Designing an antibody against TusB

The target was TusB, a subunit of a sulfurtransferase complex from Gammaproteobacteria: MDNATLHLVQQSASASSALRDCLASCQPADPIVLMHDAVYAALYKPADNEFYALRPDLEERGLLDRIDKAIHVIDYPDLVALSDRYRHNLSWF

The starting binder was an antibody Fv with heavy-chain and light-chain variable domains: VH: QVQLVQSGAEVKKPGASVKVSCKVSGYNFIKLVIHWVRQAPGKGLEWMGGFIPLFEYKIYAQKFQGRVTMTEDTSTDTAYMELSSLRSEDTAVYYCATEELDRKRDDYDGPWGQGTLVTVSS VL: QSVVTQPPSVSAAPGQKVTISCSGSSSNIGRYYVSWYQQLPGTAPKLLIYDNNKRPSGIPDRFSGSKSGTSATLGITGLQTGDEADYYCGTEENGSLAIVFGGGTKLTVL

The two are predicted to dock like this:
Amino acid sequence: MDNATLHLVQQSASASSALRDCLASCQPADPIVLMHDAVYAALYKPADNEFYALRPDLEERGLLDRIDKAIHVIDYPDLVALSDRYRHNLSWF
Amino acid sequence: QVQLVQSGAEVKKPGASVKVSCKVSGYNFIKLVIHWVRQAPGKGLEWMGGFIPLFEYKIYAQKFQGRVTMTEDTSTDTAYMELSSLRSEDTAVYYCATEELDRKRDDYDGPWGQGTLVTVSS
Amino acid sequence: QSVVTQPPSVSAAPGQKVTISCSGSSSNIGRYYVSWYQQLPGTAPKLLIYDNNKRPSGIPDRFSGSKSGTSATLGITGLQTGDEADYYCGTEENGSLAIVFGGGTKLTVL
Repeated sequence: MDNATLHLVQQSASASSALRDCLASCQPADPIVLMHDAVYAALYKPADNEFYALRPDLEERGLLDRIDKAIHVIDYPDLVALSDRYRHNLSWF
Repeated sequence: QVQLVQSGAEVKKPGASVKVSCKVSGYNFIKLVIHWVRQAPGKGLEWMGGFIPLFEYKIYAQKFQGRVTMTEDTSTDTAYMELSSLRSEDTAVYYCATEELDRKRDDYDGPWGQGTLVTVSS
Repeated sequence: QSVVTQPPSVSAAPGQKVTISCSGSSSNIGRYYVSWYQQLPGTAPKLLIYDNNKRPSGIPDRFSGSKSGTSATLGITGLQTGDEADYYCGTEENGSLAIVFGGGTKLTVL
């Protein structure tokens, strides 16, 4: 059981502070999962944290072959495994 | 059809500030990267900064850090660039330019505004 | 600050082909997509090529782009007098939003 916090970041179709607030709160060892419109942040990788992005969300937006190699592309079973690995999970909307 | 319409030309004195607007229509404003680029008379293009409204993420060119501020109003789909402590070498045409985040579209475009001439003279 | 280099000018006759080069480094062109912009005299720049080799709607296929290593090339065939303009390449640097523009190339159609 890892003591770092897993951050689950979702952006709706409207602008929000979700990613910005997540980055302001997270620790360097905290992994970050990008979902929905948050996957657009994989284009510039906003921090040195480990980033994960959902494959279905990347494919829907035409991004799968454009993101940085350092971004871990995952499917929903991988997301479930990540959520079980970390003691603390926080969701950002 | 995406259109960018900028505010009109301005004449300023050294030490003043200028705020240029860029109204976007015909596209989802929050899913753009918006860049500000300037061009001094007879010179090339110079990137000043950019932002992504979706994430409220902004980055400024180091040369302009501390003098430039980029803001937006999502209720009017308008981006703003303010440059302070103006000098004569800031005389240039200032452009907003766009880039779509979504790359799935077949009719992709990245239009530019018409430009705003800012003249700094004593 | 990294530099992207273009020849200052090129020229060719109507109907001919010309290429314009854009040379960078592994931190920009070598890793990130290249765009090309046309600036006709007295006008704003216009996107000609994005994602190395794709054309926006309305750009004729006589404009083409390519990239190899740390260098990119804009090709223009069937030159017309209306192609007389300044041409800029642009690319990202280090995965940020920052755009590095080339210095521009003036195309003269003789």

The site was a mostly helical face of TusB. Its middle held Tyr40, Ala41, Leu43 and Tyr44, with Gln11, Leu19 and Arg20 on one flank and a charged stretch from Glu59 to Arg66 on the other. In the starting design, heavy-chain CDR-H1 and CDR-H2 covered the region from Gln11 to the tyrosines, CDR-H3 reached from Tyr40 to the charged stretch, and the light chain met Arg66 and Asp68.

All structures and changes in binding described here came from computation, not from experiment. Residues are numbered sequentially along each chain, without an antibody numbering scheme. Each round mutated the baseline, the best design up to that point, and was compared with it.

Round 1. Leucine in place of heavy-chain Lys31, together with serine in place of heavy-chain Phe55, was predicted to strengthen binding. In CDR-H1, Leu31 gave up the lysine's salt bridge to target Asp37 but stayed against Tyr40. In CDR-H2, Phe55 had touched target Gln11, Leu19, Ala38, Tyr40 and Ala41, whereas the small serine lay against Pro46. Heavy-chain Leu54 now reached target Leu19, and heavy-chain Glu56 and Glu72 met target Arg20, while light-chain Arg31 lost its salt bridge to Asp68. Removing the ring may have let the loop settle differently, though neither mutation can take the credit alone. The pair became the baseline.

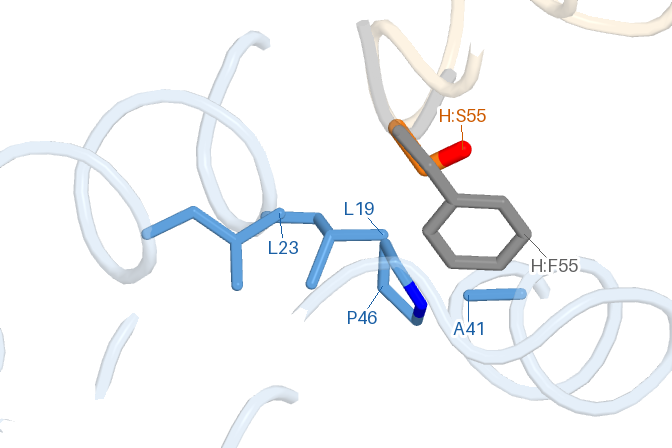
Serine in place of heavy-chain Phe55 near target Leu19, Leu23, Ala41 and Pro46, with the old binder laid onto the new pose and, as in all close-ups, the old side chain gray, the new one orange and target residues blue. In every panel, a dashed line is a polar contact in that particular model; only those that persist from model to model count as bonds in the text.

Round 2. With phenylalanine in place of heavy-chain Lys104 and leucine in place of light-chain Glu92, computed binding went down sharply. Lys104, in CDR-H3, had hydrogen-bonded to the backbone of target Glu59 and rested on Arg61 and Gly62. Glu92, in CDR-L3, had hydrogen-bonded to target Tyr44. Neither hydrophobic side chain could supply such a bond, a plausible cost, but the variant could not be placed reliably on the target. The baseline stood.

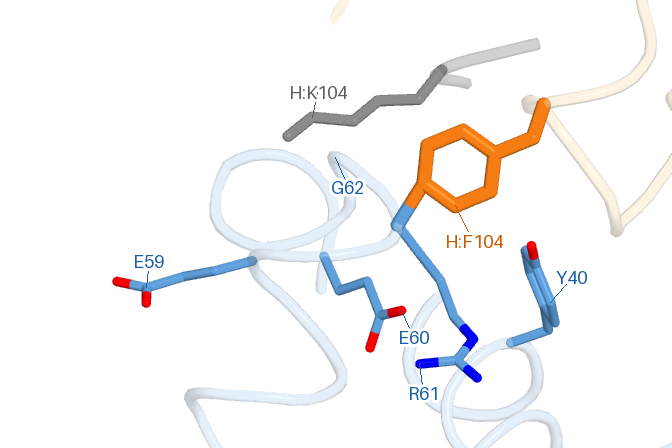
Phenylalanine in place of heavy-chain Lys104, with target Tyr40 and Glu59 through Gly62.

Round 3. Lysine in place of heavy-chain Arg103 and tyrosine in place of light-chain Arg31 were strongly disfavored by the calculation. Arg103 had formed a backbone-to-backbone hydrogen bond with target Arg61 and lain against Arg66 despite their shared charge. Light-chain Arg31 had merely sat near target Lys69. The pose shifted, and neither new residue held a consistent contact. Arginines can stack through their flat guanidinium groups, which lysine lacks, so charge may not have been what mattered at 103. Both mutations were dropped.

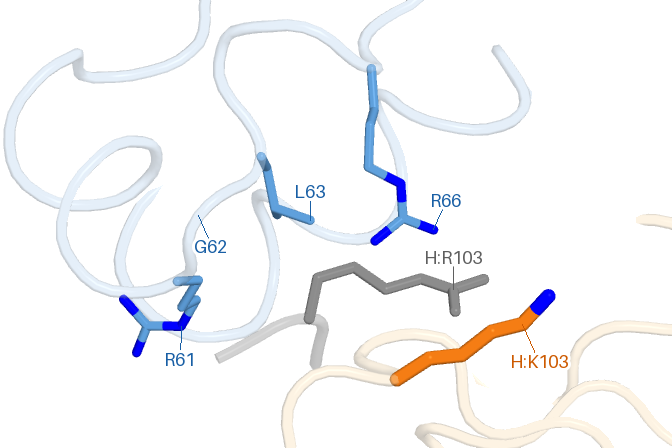
Lysine in place of heavy-chain Arg103, beside target Arg61, Gly62, Leu63 and Arg66.

Round 4. Histidine went in place of heavy-chain Ile30 and tyrosine in place of heavy-chain Lys104, and the modelled interface deteriorated badly. Ile30, in CDR-H1, had only grazed target Gln11, Ala15 and Ser16, while Lys104 had bonded to the Glu59 backbone. No dependable pose emerged. A rigid ring may be a poor substitute for a flexible amine beside target Glu59 and Glu60, although the histidine could also have been responsible. Neither was kept.

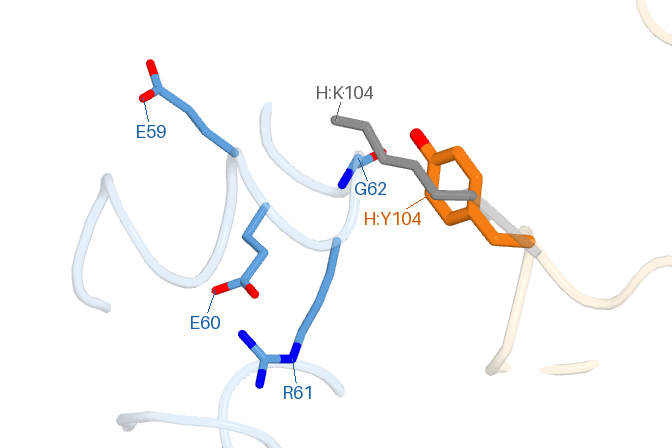
Tyrosine in place of heavy-chain Lys104, with target Glu59, Glu60, Arg61 and Gly62.

Round 5. Glycine in place of heavy-chain Arg103, with arginine in place of heavy-chain Lys104, was predicted to weaken binding greatly. These neighbors had held CDR-H3 against target Glu59, Arg61, Gly62 and Arg66, and the variant's placement was uncertain. Glycine removed the side chain that met Arg66 and may have loosened the loop. A positive charge at 104 was not enough to preserve the interface in that setting, so the baseline remained.

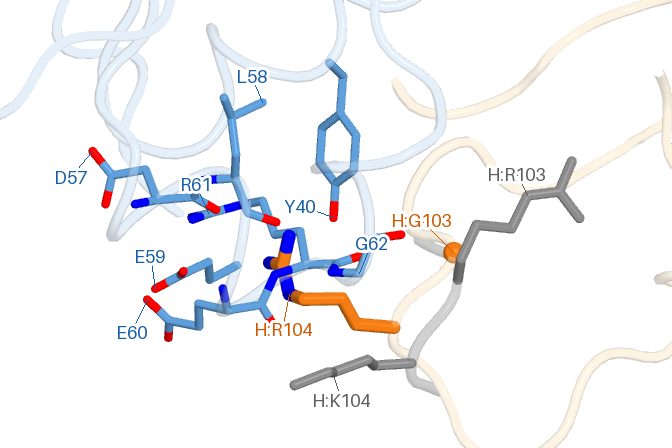
Glycine in place of heavy-chain Arg103 and arginine in place of Lys104, laid onto the baseline pose near target Tyr40 and Asp57 through Gly62.

Round 6. Asparagine in place of heavy-chain Asp102 sent computed binding far down. The aspartate, in CDR-H3, had rested against target Tyr40, and the variant had no trustworthy pose. The two side chains are almost the same size, so the negative charge or its hydrogen-bonding pattern probably mattered, perhaps in shaping the loop or complementing nearby target Arg61. The Tyr40 contact alone did not explain so large an effect. Asp102 stayed.

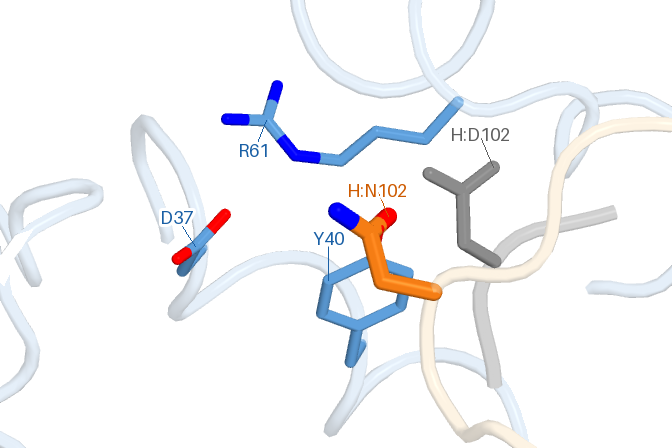
Asparagine in place of heavy-chain Asp102, laid onto the baseline pose with target Asp37, Tyr40 and Arg61.

Round 7. With leucine in place of heavy-chain Glu56, the modelled interface improved. The glutamate, in CDR-H2, had both touched target Arg20 and formed a salt bridge with it, and leucine kept only the packing. Elsewhere, heavy-chain Leu31 reached target Asp37 and heavy-chain Asp102 gained a hydrogen bond to Tyr40. An arginine's long stem offers a surface for hydrophobic contact, and heavy-chain Glu72 already paired with this one's charge, so the acid at 56 may have been redundant. Leu56 joined the baseline.

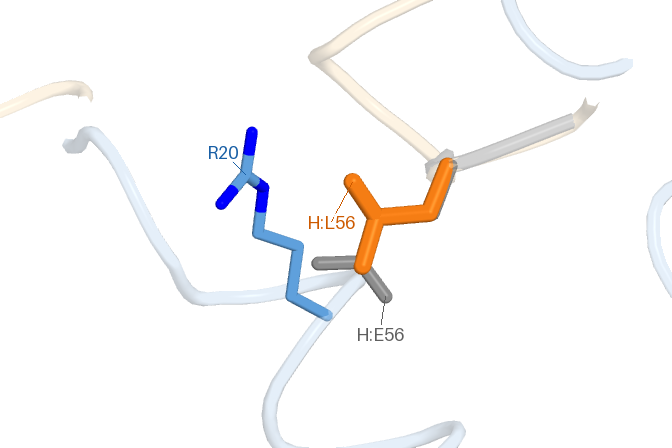
Leucine in place of heavy-chain Glu56, next to target Arg20.

Round 8. Alanine in place of heavy-chain Lys104 was heavily disfavored by the calculation. Alanine still touched target Arg61 but lost Gly62 and the hydrogen bond to the Glu59 backbone. The pose moved, and distant contacts went too: heavy-chain Leu31 with target Asp37, Leu54 with Gln11, and Ser55 with Pro46. This single mutation suggested that the lysine's reach and amine helped position the whole antibody. Lys104 was retained.

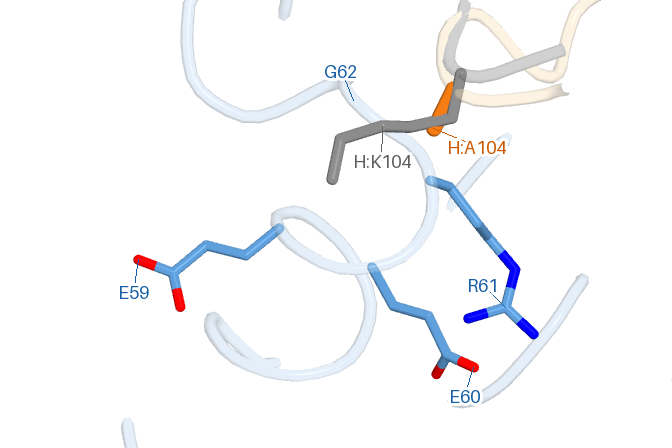
Alanine in place of heavy-chain Lys104, facing target Glu59 through Gly62.

Round 9. Isoleucine in place of heavy-chain Leu101 was predicted to weaken binding. The leucine, in CDR-H3, had lain against target Tyr40 and Leu43, but isoleucine reached only Tyr40. Heavy-chain Arg103 also lost its backbone bond to target Arg61, heavy-chain Leu54 left Leu19, and heavy-chain Leu31 left Asp37. Isoleucine branches closer to the backbone, which probably suited this hydrophobic patch less well. The baseline kept its leucine.

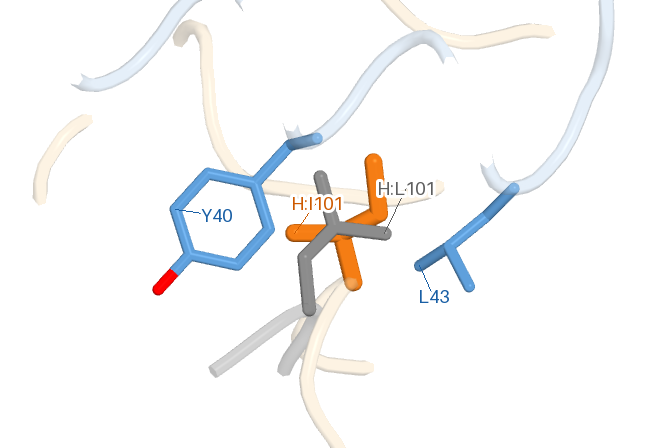
Isoleucine in place of heavy-chain Leu101, with target Tyr40 and Leu43.

Round 10. When serine was put in place of heavy-chain Ile30, computed binding fell steeply. Ile30 had rested on target Ser16, and the variant could not be positioned with any certainty. That modest contact hardly explained the loss. The isoleucine may have supported the shape of CDR-H1, which would also fit the result with histidine in round 4. The serine was discarded.

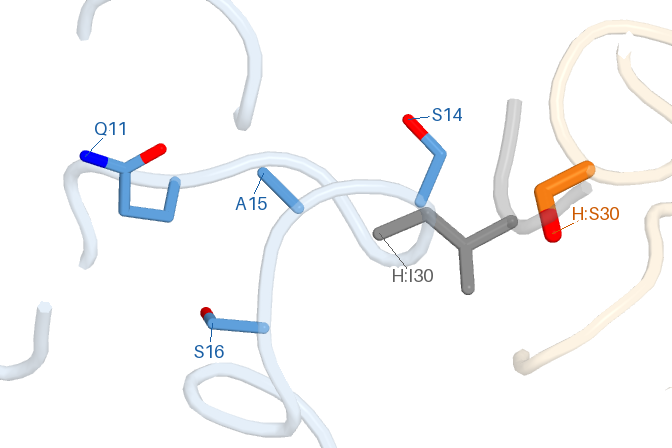
Serine in place of heavy-chain Ile30, near target Gln11, Ser14, Ala15 and Ser16.

Round 11. Valine in place of heavy-chain Ile52 and glycine in place of light-chain Ser96 were favored by the calculation. Valine, in CDR-H2, kept the isoleucine's contact with target Tyr44, and glycine, in CDR-L3, brushed that ring as the serine had. Around them, heavy-chain Val33 and Leu101 gained contact with Tyr44, and heavy-chain Tyr57 with target Pro46. The smaller residues may have let the tyrosine nestle deeper, though their effects were not separated. The gain came despite the loss of hydrogen bonds from heavy-chain Asp102 to target Tyr40 and Arg103 to Arg61, and of heavy-chain Leu31's contact with Asp37. Both mutations entered the baseline.

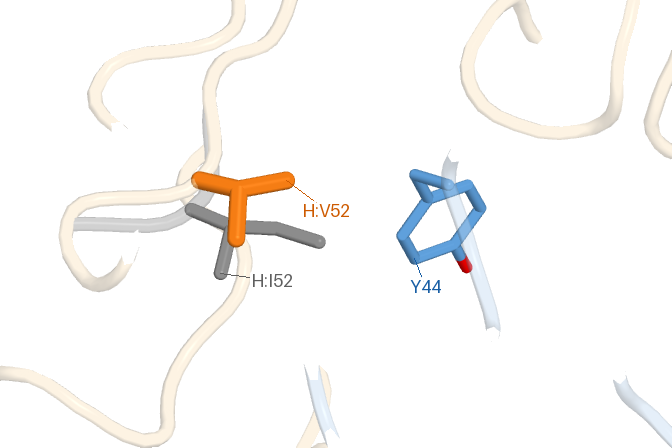
Valine in place of heavy-chain Ile52, beside target Tyr44.

Round 12. Tyrosine in place of heavy-chain Asn28 made the modelled interface deteriorate markedly. Neither residue made lasting contact with TusB from this CDR-H1 position, yet the antibody adopted a different pose. The contacts offered no explanation, and an indirect effect on the loop was only a possibility. Asn28 remained.

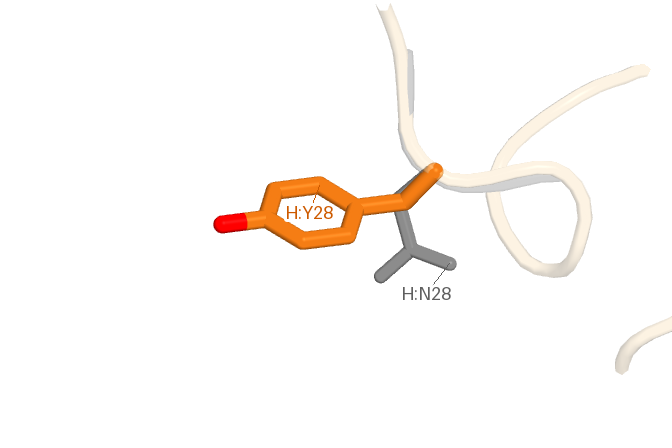
Tyrosine in place of heavy-chain Asn28, with the old binder laid onto the new pose and no target residue near enough to draw.

Round 13. Phenylalanine in place of both heavy-chain Tyr57 and heavy-chain Leu101 was predicted to weaken binding severely. Tyr57 had lain against target Tyr44 and Pro46, and Leu101 against Tyr40, Leu43 and Tyr44. No reliable arrangement was found for the variant. A ring at 101 may have crowded a patch already sensitive to shape, but the missing hydroxyl at 57 could have contributed. The baseline was unchanged.

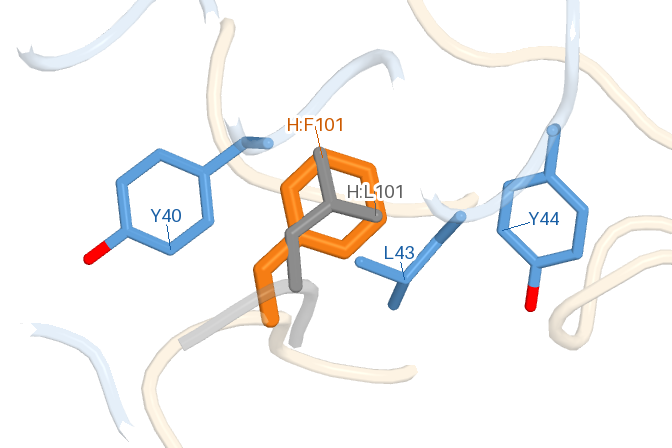
Phenylalanine in place of heavy-chain Leu101, laid onto the baseline pose among target Tyr40, Leu43 and Tyr44.

Round 14. With leucine in place of heavy-chain Arg103 and asparagine in place of light-chain Gly96, computed binding dropped a long way. Arg103 had lain against target Arg66 and Gly96 had skimmed Tyr44, while the variant's pose was unresolved. Removing the like-charge pairing brought no net benefit. Leucine may have lacked arginine's flat, polar tip, or asparagine may have crowded Tyr44. Neither was carried forward.

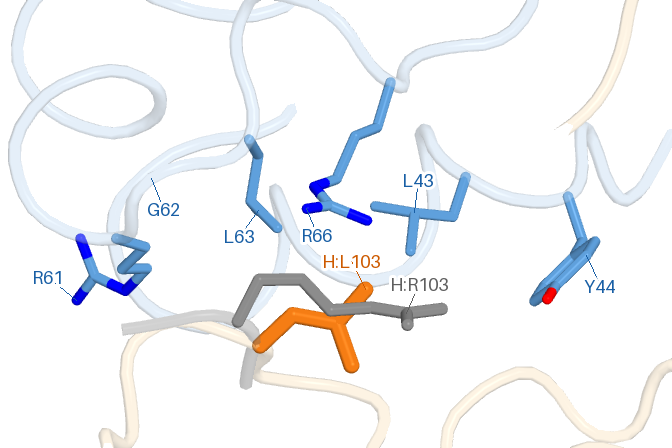
Leucine in place of heavy-chain Arg103, laid onto the baseline pose with target Leu43, Tyr44, Arg61, Gly62, Leu63 and Arg66.

Round 15. Isoleucine in place of both heavy-chain Pro53 and heavy-chain Leu101 was disfavored by the calculation. Position 53, in CDR-H2, kept its backbone hydrogen bond to target Arg20. Ile101 held target Tyr40 and Leu43 but lost Tyr44, which heavy-chain Glu99 now touched, and light-chain Lys54 moved away from the like charge of target Arg66. As in round 9, isoleucine covered less of the patch than leucine, although losing the rigid proline may also have mattered. The baseline held.

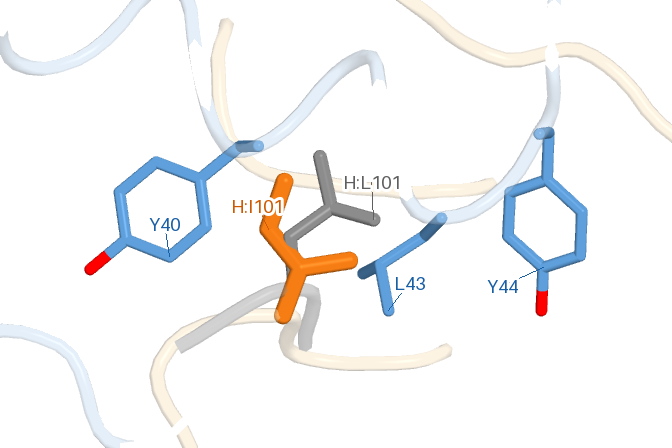
Isoleucine in place of heavy-chain Leu101, with target Tyr40, Leu43 and Tyr44.

Round 16. Leucine went in place of heavy-chain Lys104 and tyrosine in place of light-chain Asp51, and the modelled interface deteriorated sharply. In this baseline Lys104 rested on target Arg61 and Gly62, while Asp51, in CDR-L2, formed a salt bridge with Arg66. The variant lacked a credible pose. Both mutations removed a charge facing the target's charged stretch, and either could have been costly. They were set aside.

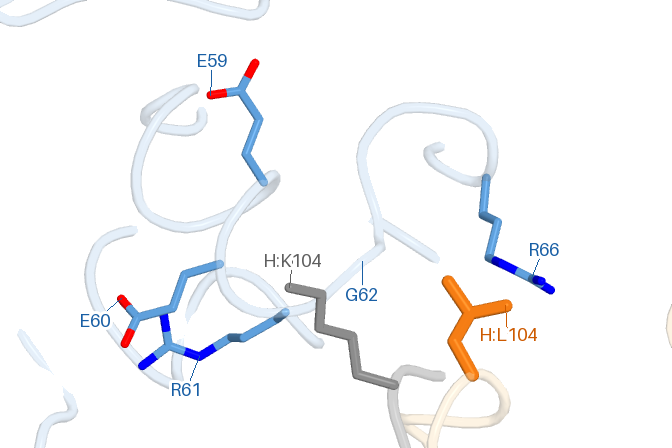
Leucine in place of heavy-chain Lys104, laid onto the baseline pose near target Glu59 through Gly62 and Arg66.

Round 17. Tyrosine in place of heavy-chain Ser55 and tryptophan in place of heavy-chain Leu56 were predicted to weaken binding greatly. Ser55 had fitted against target Leu19 and Pro46, and Leu56 against Arg20. The variant's position was left in doubt. The starting design had accommodated a ring at 55, but adjacent large rings may have been too much for the loop as it now sat. Ser55 and Leu56 stayed.

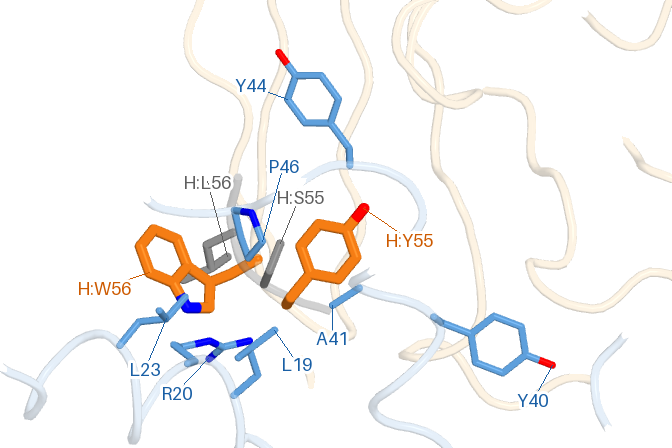
Tyrosine in place of heavy-chain Ser55 and tryptophan in place of Leu56, amid target Leu19, Arg20, Leu23, Tyr40, Ala41, Tyr44 and Pro46.

Round 18. Phenylalanine in place of heavy-chain Leu54, with histidine in place of light-chain Asp51, drove computed binding far down. Leu54 had sat among target Gln11, Leu19, Tyr40 and Ala41, and Asp51 had paired with Arg66. No convincing pose was obtained. The ring may have overfilled the leucine's niche, and a mostly neutral histidine would be a poor partner for arginine. The baseline was kept.

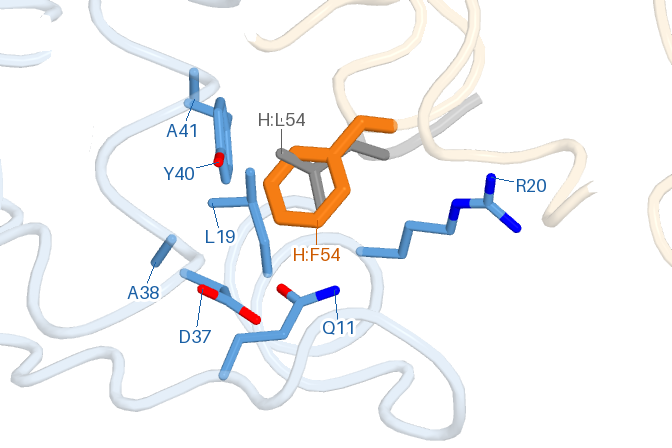
Phenylalanine in place of heavy-chain Leu54, with target Gln11, Leu19, Arg20, Asp37, Ala38, Tyr40 and Ala41.

The best design overall came from round 11, and its sequence was: VH: QVQLVQSGAEVKKPGASVKVSCKVSGYNFILLVIHWVRQAPGKGLEWMGGFVPLSLYKIYAQKFQGRVTMTEDTSTDTAYMELSSLRSEDTAVYYCATEELDRKRDDYDGPWGQGTLVTVSS VL: QSVVTQPPSVSAAPGQKVTISCSGSSSNIGRYYVSWYQQLPGTAPKLLIYDNNKRPSGIPDRFSGSKSGTSATLGITGLQTGDEADYYCGTEENGGLAIVFGGGTKLTVL

It carried heavy-chain Leu31, Val52, Ser55 and Leu56, plus light-chain Gly96. Its predicted binding was far stronger than that of the starting design, and its interface was modelled with confidence.

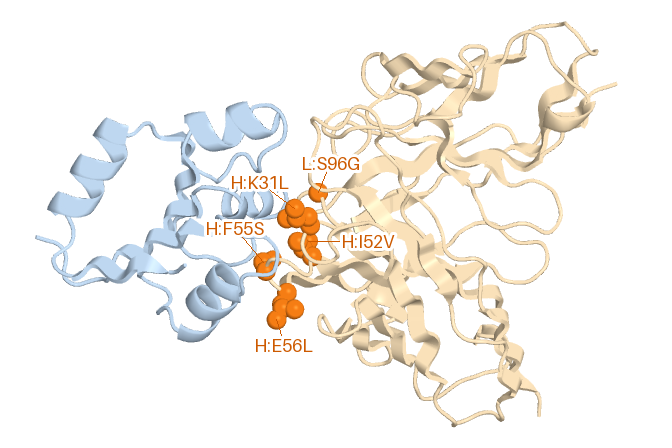
The final complex, with TusB pale blue, the antibody pale orange and the side chains that differ from the start as orange spheres.

The predictions favored a close, largely hydrophobic fit around target Tyr40 and Tyr44. Heavy-chain Leu31 and Asp102 met Tyr40, and heavy-chain Leu101 spanned both rings and Leu43, where it was preferred to isoleucine. Tyr44 was surrounded by heavy-chain Val33, Val52 and Tyr57 and light-chain Leu97, with a hydrogen bond from light-chain Glu92 and room left by light-chain Gly96. Toward target Leu19 and Arg20, the favored arrangement was leucine at heavy-chain 54, a small serine at 55 and leucine at 56, with framework Glu72 supplying the salt bridge.

The other flank appeared to need specific charged side chains: heavy-chain Lys104 at target Arg61 and Gly62, and heavy-chain Arg103 and light-chain Asp51 at Arg66. Single mutations supported keeping heavy-chain Asp102 and Lys104, whereas Arg103 and light-chain Asp51 were only changed alongside other residues. The calculations argued against neutralizing these charges, disturbing heavy-chain Asn28 or Ile30, or adding aromatic bulk around the hydrophobic center, though that last warning also rested on paired mutations.